# Designing an antibody against phosphocarrier protein HPr

The target, phosphocarrier protein HPr: MVSQKVTIKNPTGLHLRPAGILCKKAMQYRSSIRFRFRNTTANAKSVLSVLGACVKAGDEIEFFCEGSDEKEALTDIVKLVEDGLGE

The starting antibody Fv, numbered sequentially along each chain: VH: QVQLVQSGAEVKKPGSSVKVSCKASGYTFDESLISWVRQAPGQGLEYLGIIITVLDLSNYNEKFKGRVTITADKSTSTAYMELSSLRSEDTAVYYCARINVSYGPAPLGLDVWGQGTMVTVSS VL: DVVMTQSPLSLPVTLGQPASISCRSSQSLLDPNGNNFLYWFQQRPGQSPRRLIYKASESASGVPDRFSGSGSGTDFTLKISRVEAEDVGVYYCMQGFGEDPTFGQGTKLEIK

The two are predicted to dock like this:
Amino acid sequence: MVSQKVTIKNPTGLHLRPAGILCKKAMQYRSSIRFRFRNTTANAKSVLSVLGACVKAGDEIEFFCEGSDEKEALTDIVKLVEDGLGE
Amino acid sequence: QVQLVQSGAEVKKPGSSVKVSCKASGYTFDESLISWVRQAPGQGLEYLGIIITVLDLSNYNEKFKGRVTITADKSTSTAYMELSSLRSEDTAVYYCARINVSYGPAPLGLDVWGQGTMVTVSS
Amino acid sequence: DVVMTQSPLSLPVTLGQPASISCRSSQSLLDPNGNNFLYWFQQRPGQSPRRLIYKASESASGVPDRFSGSGSGTDFTLKISRVEAEDVGVYYCMQGFGEDPTFGQGTKLEIK
């Protein structure tokens, strides 16, 4: 299992489009991909789970990837978030 | 003024597929999620899956993985649900419902429902 | 999966009397901002479900004041202060922020 903290920089946070973009990327990997925000753990492969975490611009979240492609998954997810999730 | 209008009732044989349409009006289709929920006669409600309409990105209930396909056509503001390899236990009314996300990242639930489409699977 | 358990499953009520429906979830429905993602729906005979309550206690537009929701975390209640004939139907609770939305079994409200 690999993990990394990342700050959400895009203006709407994990709203509809950014949440969908994150979910679409996560679904490309075999690994389990979750993130922790405060006391909540969300499944990055579920758009409803991502929306339900209520992550805003400026919030820090921690991704956890576990599986055969866990390192590649974490690298791609972190880059996607740092690139602004399409915003 | 917000409406979801579904295609008409269908009678299908086991092993076939059904595709139900759900046409949205009175709001911006691209800024919503459309979910699909079914109800067998005399039974409760069961979630099938959702689509983010603008991204054509679907999530499915694991129970139906491999049998359900949810798509959208932005140009006609229409969502579709296709269920394959039909069985008699798939006999149900199928609903589309909007998940409202207008007030930030947290949805307000299934706020608008279609009228339902009865799908009967019999030999 | 988040299991939603309703009680009672059948609720005969005299017109004009109050009614109360319980819903319990197998997990807390509290989000990071203190909102409960618990929803109540009414399904009248032969009709589509209609949203009554969202976020456990917020009334949907057009819902009569006699309907109210309460509760937090895992325990939730829908109350009808004075049951009317038009209230006949099945009531469902739903959670919306597990991996998949899940519904309670339904509570059939009948007059008598």
């Amino acid at each position: 299992m690999v993990s990394q903290k990342v700050t959400i920089k895009n203006p709407t946070g994990l709203h509809l489009r950014p949440a969908g973009i994150l979910c679409k990327k996560a679904m490309q990997y075999r690994s389990s991909i979750r993130f922790r925000f405060r006391n909540t753990t969300a499944n990055a492969k579920s758009v409803l789970s991502v929306l339900g975490a209520c992550v805003k611009a400026g919030d820090e979240i921690e991704f956890f990837c576990e599986g055969s492609d866990e390192k590649e998954a974490l690298t791609d997810i972190v880059k996607l978030v740092e690139d602004g999730l399409g915003e | 003024q917000v409406q979801l209008v579904q295609s008409g009732a269908e009678v299908k044989k086991p092993g076939s597929s059904v595709k139900v349409s759900c046409k949205a009006s009175g709001y911006t289709f691209d800024e919503s999620l459309i979910s699909w929920v079914r109800q067998a006669p005399g039974q409760g409600l069961e979630y099938l899956g959702i689509i983010i309409t603008v991204l054509d990105l679907s999530n499915y209930n694991e129970k139906f993985k491999g049998r359900v396909t949810i798509t959208a056509d932005k140009s006609t503001s229409t969502a579709y649900m296709e269920l394959s390899s039909l069985r008699s236990e798939d006999t149900a009314v199928y609903y589309c419902a909007r998940i409202n996300v207008s007030y930030g990242p947290a949805p307000l639930g299934l706020d608008v429902w279609g009228q339902g489409t009865m799908v009967t699977v019999s030999s | 999966d988040v299991v939603m358990t309703q009680s009672p499953l059948s609720l005969p009520v005299t017109l004009g009397q109050p009614a109360s429906i319980s819903c319990r979830s197998s997990q807390s429905l509290l989000d990071p901002n203190g909102n409960n993602f618990l929803y109540w729906f009414q399904q009248r005979p032969g009709q589509s479900p209609r949203r009554l309550i969202y976020k456990a206690s917020e009334s949907a537009s057009g819902v009569p004041d006699r309907f109210s929701g309460s509760g937090s975390g895992t325990d939730f209640t829908l109350k009808i202060s004075r049951v009317e004939a038009e209230d006949v139907g099945v009531y469902y609770c739903m959670q919306g922020f597990g991996e998949d939305p899940t519904f309670g079994q339904g509570t059939k409200l009948e007059i008598k």

Every structure and binding outcome here comes from computation rather than measurement.

## The pocket around target L48 and its flanks

Would VH I50→F/VH I99→M/VL F97→Q make a stronger or a weaker candidate than the starting design?

Weaker, by prediction. VH I50 rests against target V47 and L48, whereas phenylalanine keeps only V47. VH M99 still meets target L48, and VL Q97 grazes target S49 instead of L48 and G52. VH N59 also loses its hydrogen bond to the target V47 backbone. The rigid ring at VH 50 may crowd this pocket, but no mutation is tested alone.

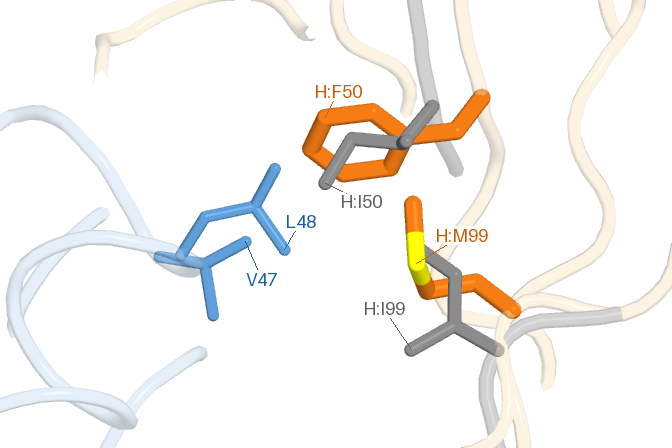
VH I50→F/VH I99→M beside target V47 and L48, with old side chains gray, new ones orange and target residues blue. Throughout, dashed lines are the polar contacts of just the one model drawn; only those that persist from model to model count as bonds in the text.

Does the VH D30→F/VL N33→L mutant outperform the starting design?

No, it is predicted to bind far worse. VH D30 brushes target L16, and VL N33 skirts target R38, C54 and K56. Leucine may suit that largely basic edge poorly, but the mutant cannot be placed reliably, so its contacts are unknown.

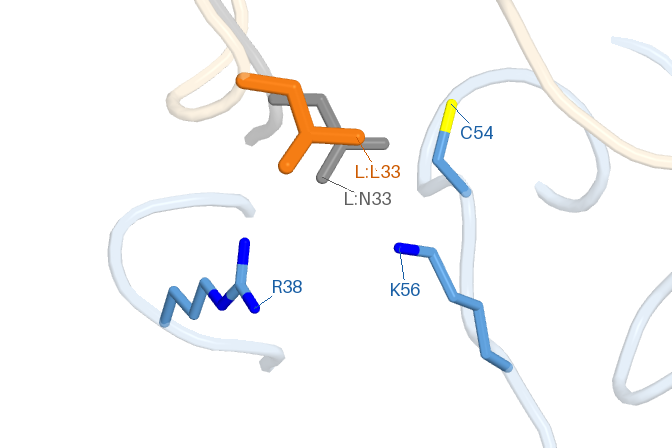
VL N33→L laid onto the earlier design's pose, near target R38, C54 and K56.

## CDR-H2 and its neighbours

Is VH V54→I worth making?

Not for binding; little change is expected. Both side chains lie against target R17, so the extra carbon finds no new partner. The hydrogen bond from the VH G104 backbone to target H15 disappears at no evident cost.

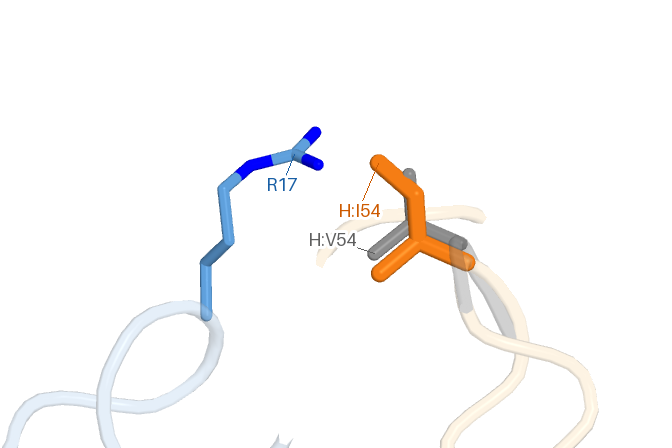
VH V54→I beside target R17.

Would you expect VH S32→L/VH I50→E to destabilise the complex?

Yes, severe destabilisation is predicted, and no trustworthy structure emerges. VH S32 only grazes target L16, while VH I50 covers target V47 and L48. Burying a charge against those hydrophobic side chains is a plausible cause, though the new leucine may contribute.

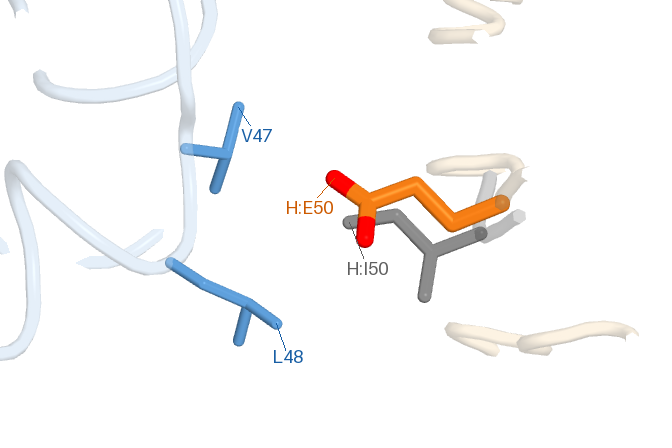
VH I50→E beside target V47 and L48.

## CDR-L1 and CDR-H3

Is it correct to say that VH P105→V/VL D31→N/VL P32→S outperforms the starting design?

Yes, predicted binding improves, making this the best design so far. VL P32 leans on target F37 and T40 and hydrogen-bonds to target R38 through its backbone. Serine offers a hydroxyl and a backbone NH, both absent in proline. It rests against target R38 and bonds to the backbone of target F37, N39 and T40, as well as the T40 side chain.

VL N31, a donor where aspartate is not, turns a glancing contact into a hydrogen bond to the target G52 backbone. VH V105 largely gives up proline's contact with target C54, while VH Y103 settles against target T12 and H15. Better polar pairing may explain the gain, but the mutations cannot be credited separately.

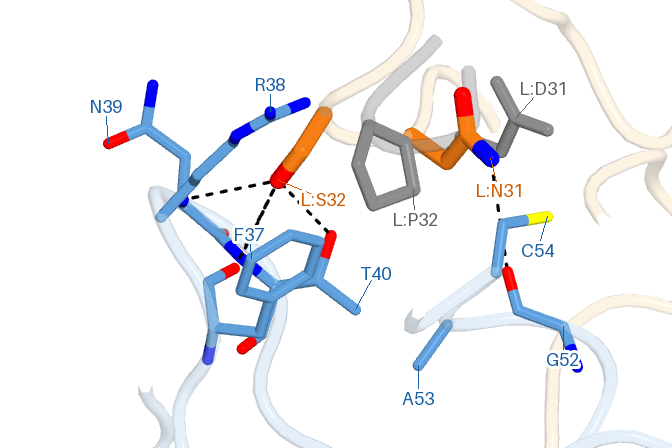
VL D31→N/VL P32→S near target F37 to T40 and G52 to C54.

## CDR-H2 along the target helix

Would VH I52→N/VL F37→S make a stronger or a weaker candidate than the best design so far?

Weaker, the prediction suggests. VH I52 nestles against target L16 and V47; asparagine keeps V47 but trades the L16 packing for a hydrogen bond to its backbone. VL F37 covers target G52, whereas serine makes no lasting contact. The new bond probably cannot repay the lost hydrophobic surface.

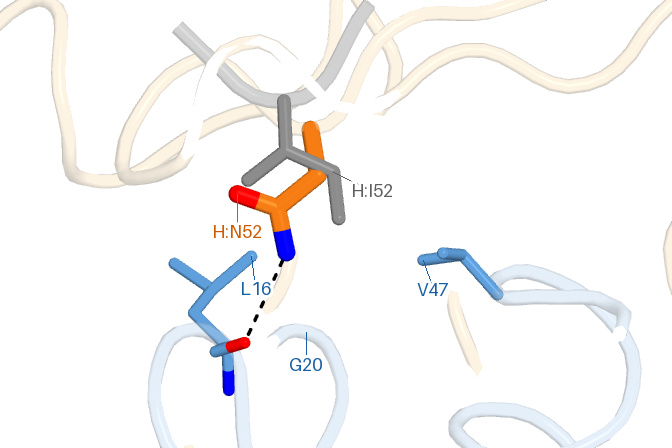
VH I52→N among target L16, G20 and V47.

Does the VH L57→V mutant outperform the best design so far?

Yes, it is predicted to bind better, and the mutation is kept. Leucine touches target G20, C23 and K24, while valine reaches only K24. The contacts alone do not explain the gain; perhaps a shorter side chain fits beside the helix with less strain.

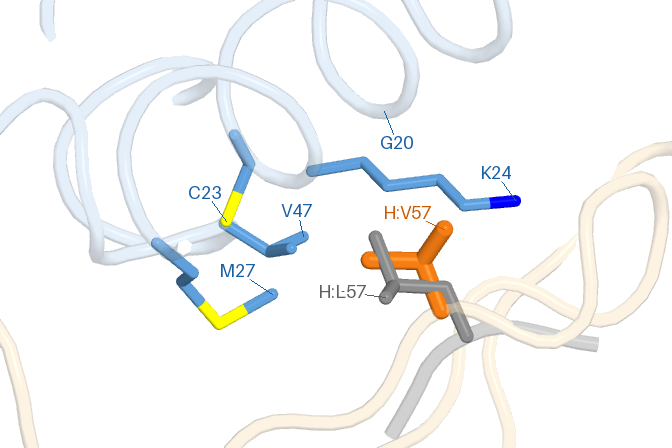
VH L57→V near target G20, C23, K24 and M27.

Is VH V54→L worth adding?

Not for binding, which is expected to stay level, so valine remains. VH V54 now only brushes target R17, and leucine closes the gap. As with isoleucine, extra hydrocarbon beside this charged residue seems to offer little.

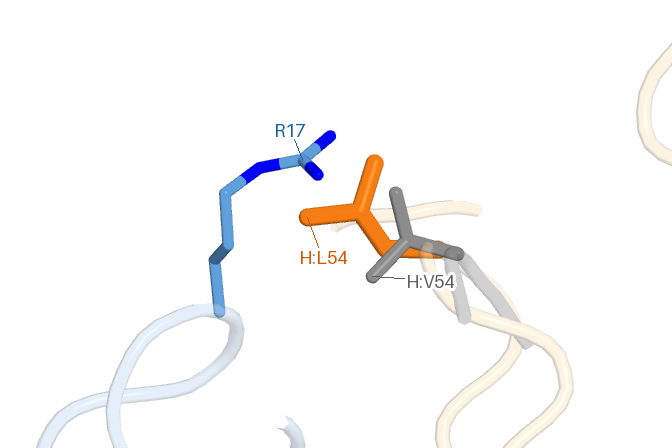
VH V54→L beside target R17.

## Around target K45 to K56

Would you expect VH L33→D/VL N33→D to destabilise the complex?

Yes, and the predicted loss is large. VH L33 sits against target L51, a contact that aspartate abandons. VL D33 exchanges asparagine's hydrogen bond to target R38 for contact with target C54 and a salt bridge to target K56. Placing a charge by the hydrophobic patch probably costs more than that bridge returns.

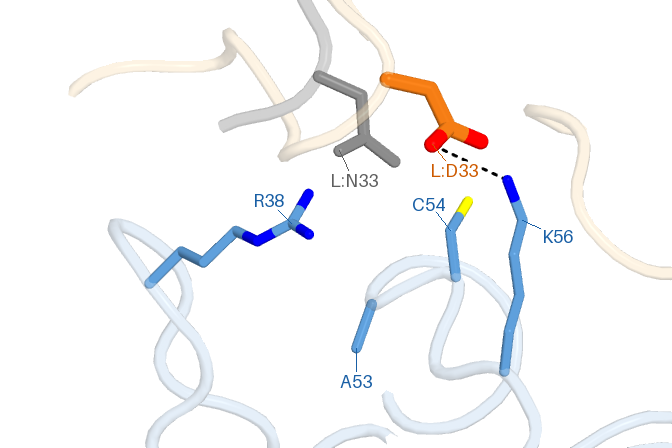
VL N33→D near target R38, C54 and K56.

Is it correct to say that VH N59→V outperforms the best design so far?

No, modelled binding is weaker. The asparagine touches target V47 and hydrogen-bonds to the backbone of target K45 and V47. Valine has no polar side-chain group and meets target M27 instead, while VH L33 and VH I52 lose their hold on target L51 and L16, respectively. This lone mutation suggests that the amide helps seat the surrounding interface.

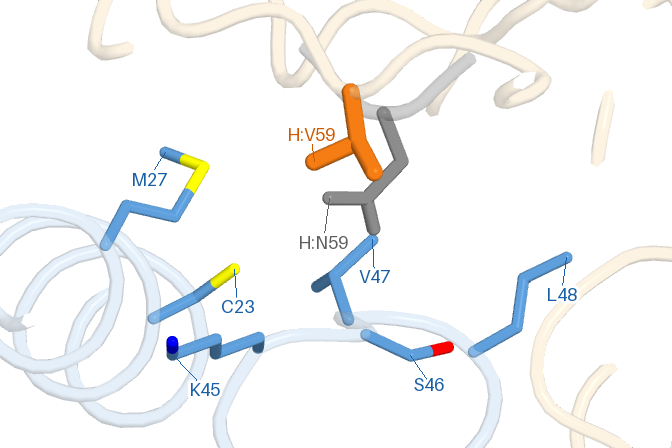
VH N59→V near target M27, K45 and V47.

## The heavy-chain rim

Would VH Y103→I make a stronger or a weaker candidate?

Neither; it is predicted to be about equivalent and is not adopted. Tyrosine lies against target T12, H15 and K56 and bonds to the target A57 backbone. Isoleucine retains only T12 and H15, suggesting that the other contacts are dispensable.

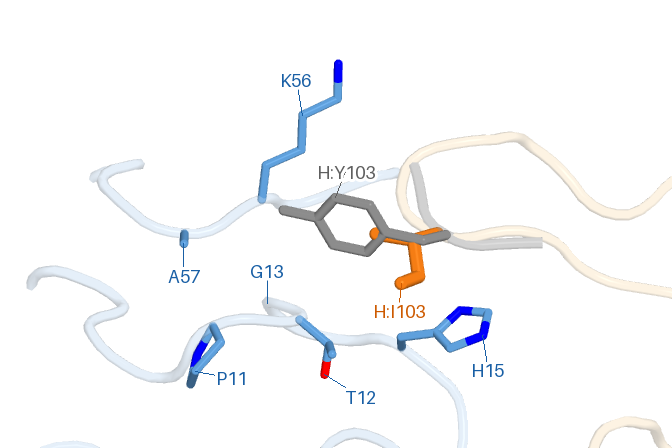
VH Y103→I near target T12, H15, K56 and A57.

Does the VH D30→M/VH S58→D mutant outperform the best design so far?

No, its computed binding is far worse. Before and after, VH 30 merely grazes target L16 and VH 58 grazes target M27. VL E99 slips off target S46, but so small a change does not explain the drop.

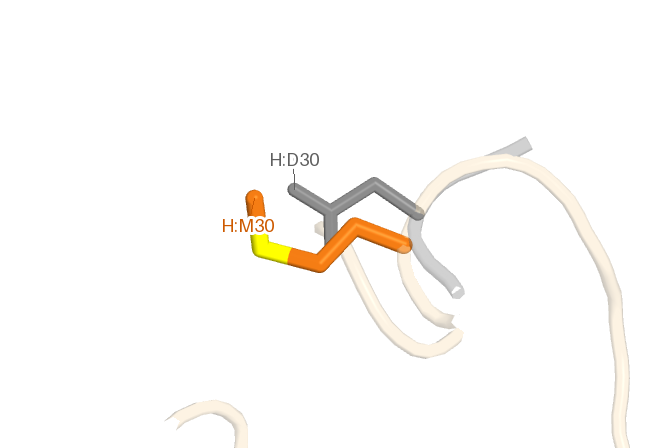
VH D30→M, with no target residue close enough to be drawn.

What about VH Y103→R: is it worthwhile?

Not for binding; no real change is expected, and tyrosine stays. Like isoleucine, arginine keeps target T12 and H15 while losing K56 and A57. This site appears to accept quite different side chains that supply some packing surface.

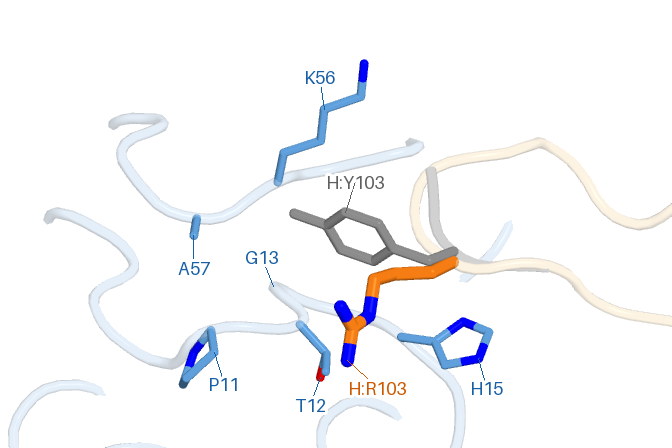
VH Y103→R near target T12, H15, K56 and A57.

## The centre around target V47 and L51

Would you expect VH L33→D/VH N59→G/VL N31→D to destabilise the complex?

Yes, it is predicted to be much less stable, with no dependable binding arrangement. The mutations remove the leucine against target L51 and the amide bonded to target K45 and V47, and restore a charge near target G52. The VH changes echo earlier losses, though their separate shares are unknown.

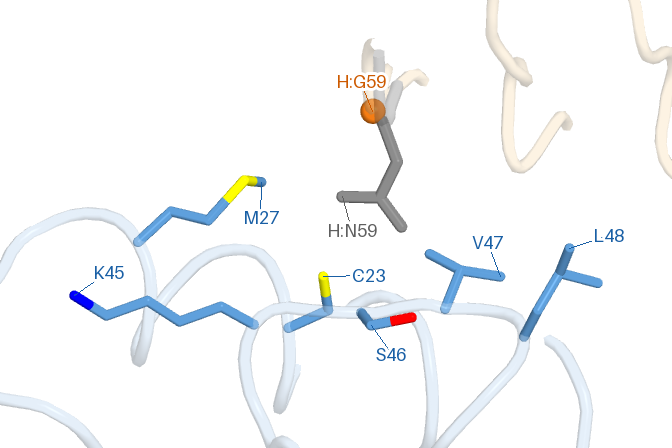
VH N59→G laid onto the earlier design's pose, near target K45, S46 and V47.

Is it correct to say that VH L33→M/VH L55→F/VH N59→K outperforms the best design so far?

No, predicted binding falls steeply. VH M33 keeps target L51 and adds V47. VH F55 holds target R17 but loses leucine's contacts with G20 and I21. VH K59, like valine before it, meets target M27 and forfeits the bonds to the target backbone. Those losses plausibly outweigh the added packing.

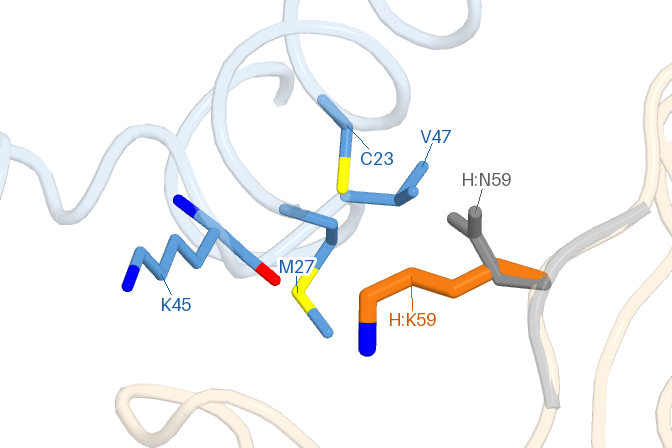
VH N59→K near target M27, K45 and V47, with the old binder laid onto the new pose.

Would VH I52→L/VH A106→G make a stronger or a weaker candidate?

Stronger, by prediction, and both mutations are kept. VH L52 preserves isoleucine's contacts with target L16 and V47. VH G106 brushes target C54, as alanine does, and also L51. Nearby, VH V57 gains target G20 and C23, and the VH L55 backbone bonds to target K24, although VL S32 loses hydrogen bonds to target T40. Different branching, a more flexible loop or both may let CDR-H2 settle against the helix.

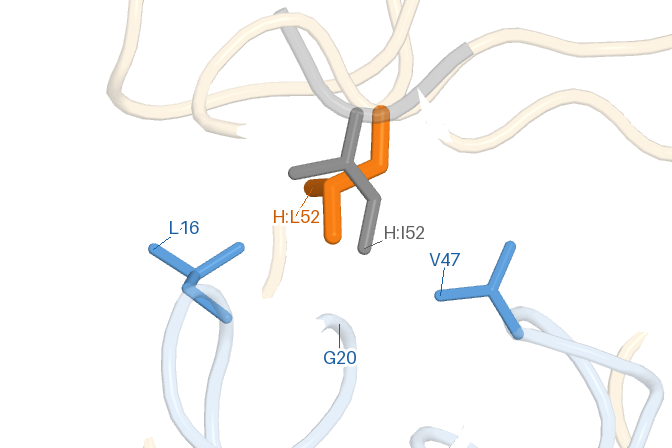
VH I52→L among target L16, G20 and V47.

## The whole interface

This last mutant is the best design overall, predicted to bind far better than the start. It carries VH I52→L/L57→V/P105→V/A106→G and VL D31→N/P32→S.

Its sequence is: VH: QVQLVQSGAEVKKPGSSVKVSCKASGYTFDESLISWVRQAPGQGLEYLGIILTVLDVSNYNEKFKGRVTITADKSTSTAYMELSSLRSEDTAVYYCARINVSYGVGPLGLDVWGQGTMVTVSS VL: DVVMTQSPLSLPVTLGQPASISCRSSQSLLNSNGNNFLYWFQQRPGQSPRRLIYKASESASGVPDRFSGSGSGTDFTLKISRVEAEDVGVYYCMQGFGEDPTFGQGTKLEIK

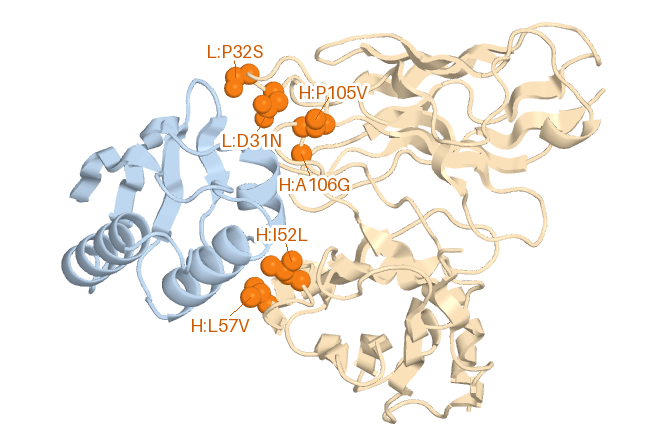
The final complex, with the target pale blue, the binder pale orange and side chains that differ from the start as orange spheres.

The predictions favor an aliphatic centre: VH L33, I50 and L52 over target L16, V47, L48 and L51, with VH L55 and a compact VH V57 along the helix from target R17 to K24. VL F37 and F97 add aromatic cover on target G52 and L48.

Around that centre, they favor small, neutral polar residues that can bond to the target backbone. VH N59 is the clearest case. VL N31 and S32 are supported only as part of a group, and the serine's bonds do not persist in the final model. VH 54 and VH 103 tolerate the replacements tried without predicted benefit.

The predictions argue against losing the VH 59 amide and, from combined mutations only, against acids at VH 33 or 50, aromatic rings at VH 50 or 55, polar replacements at VH 52 and VL 37, and hydrophobic replacements for VH D30.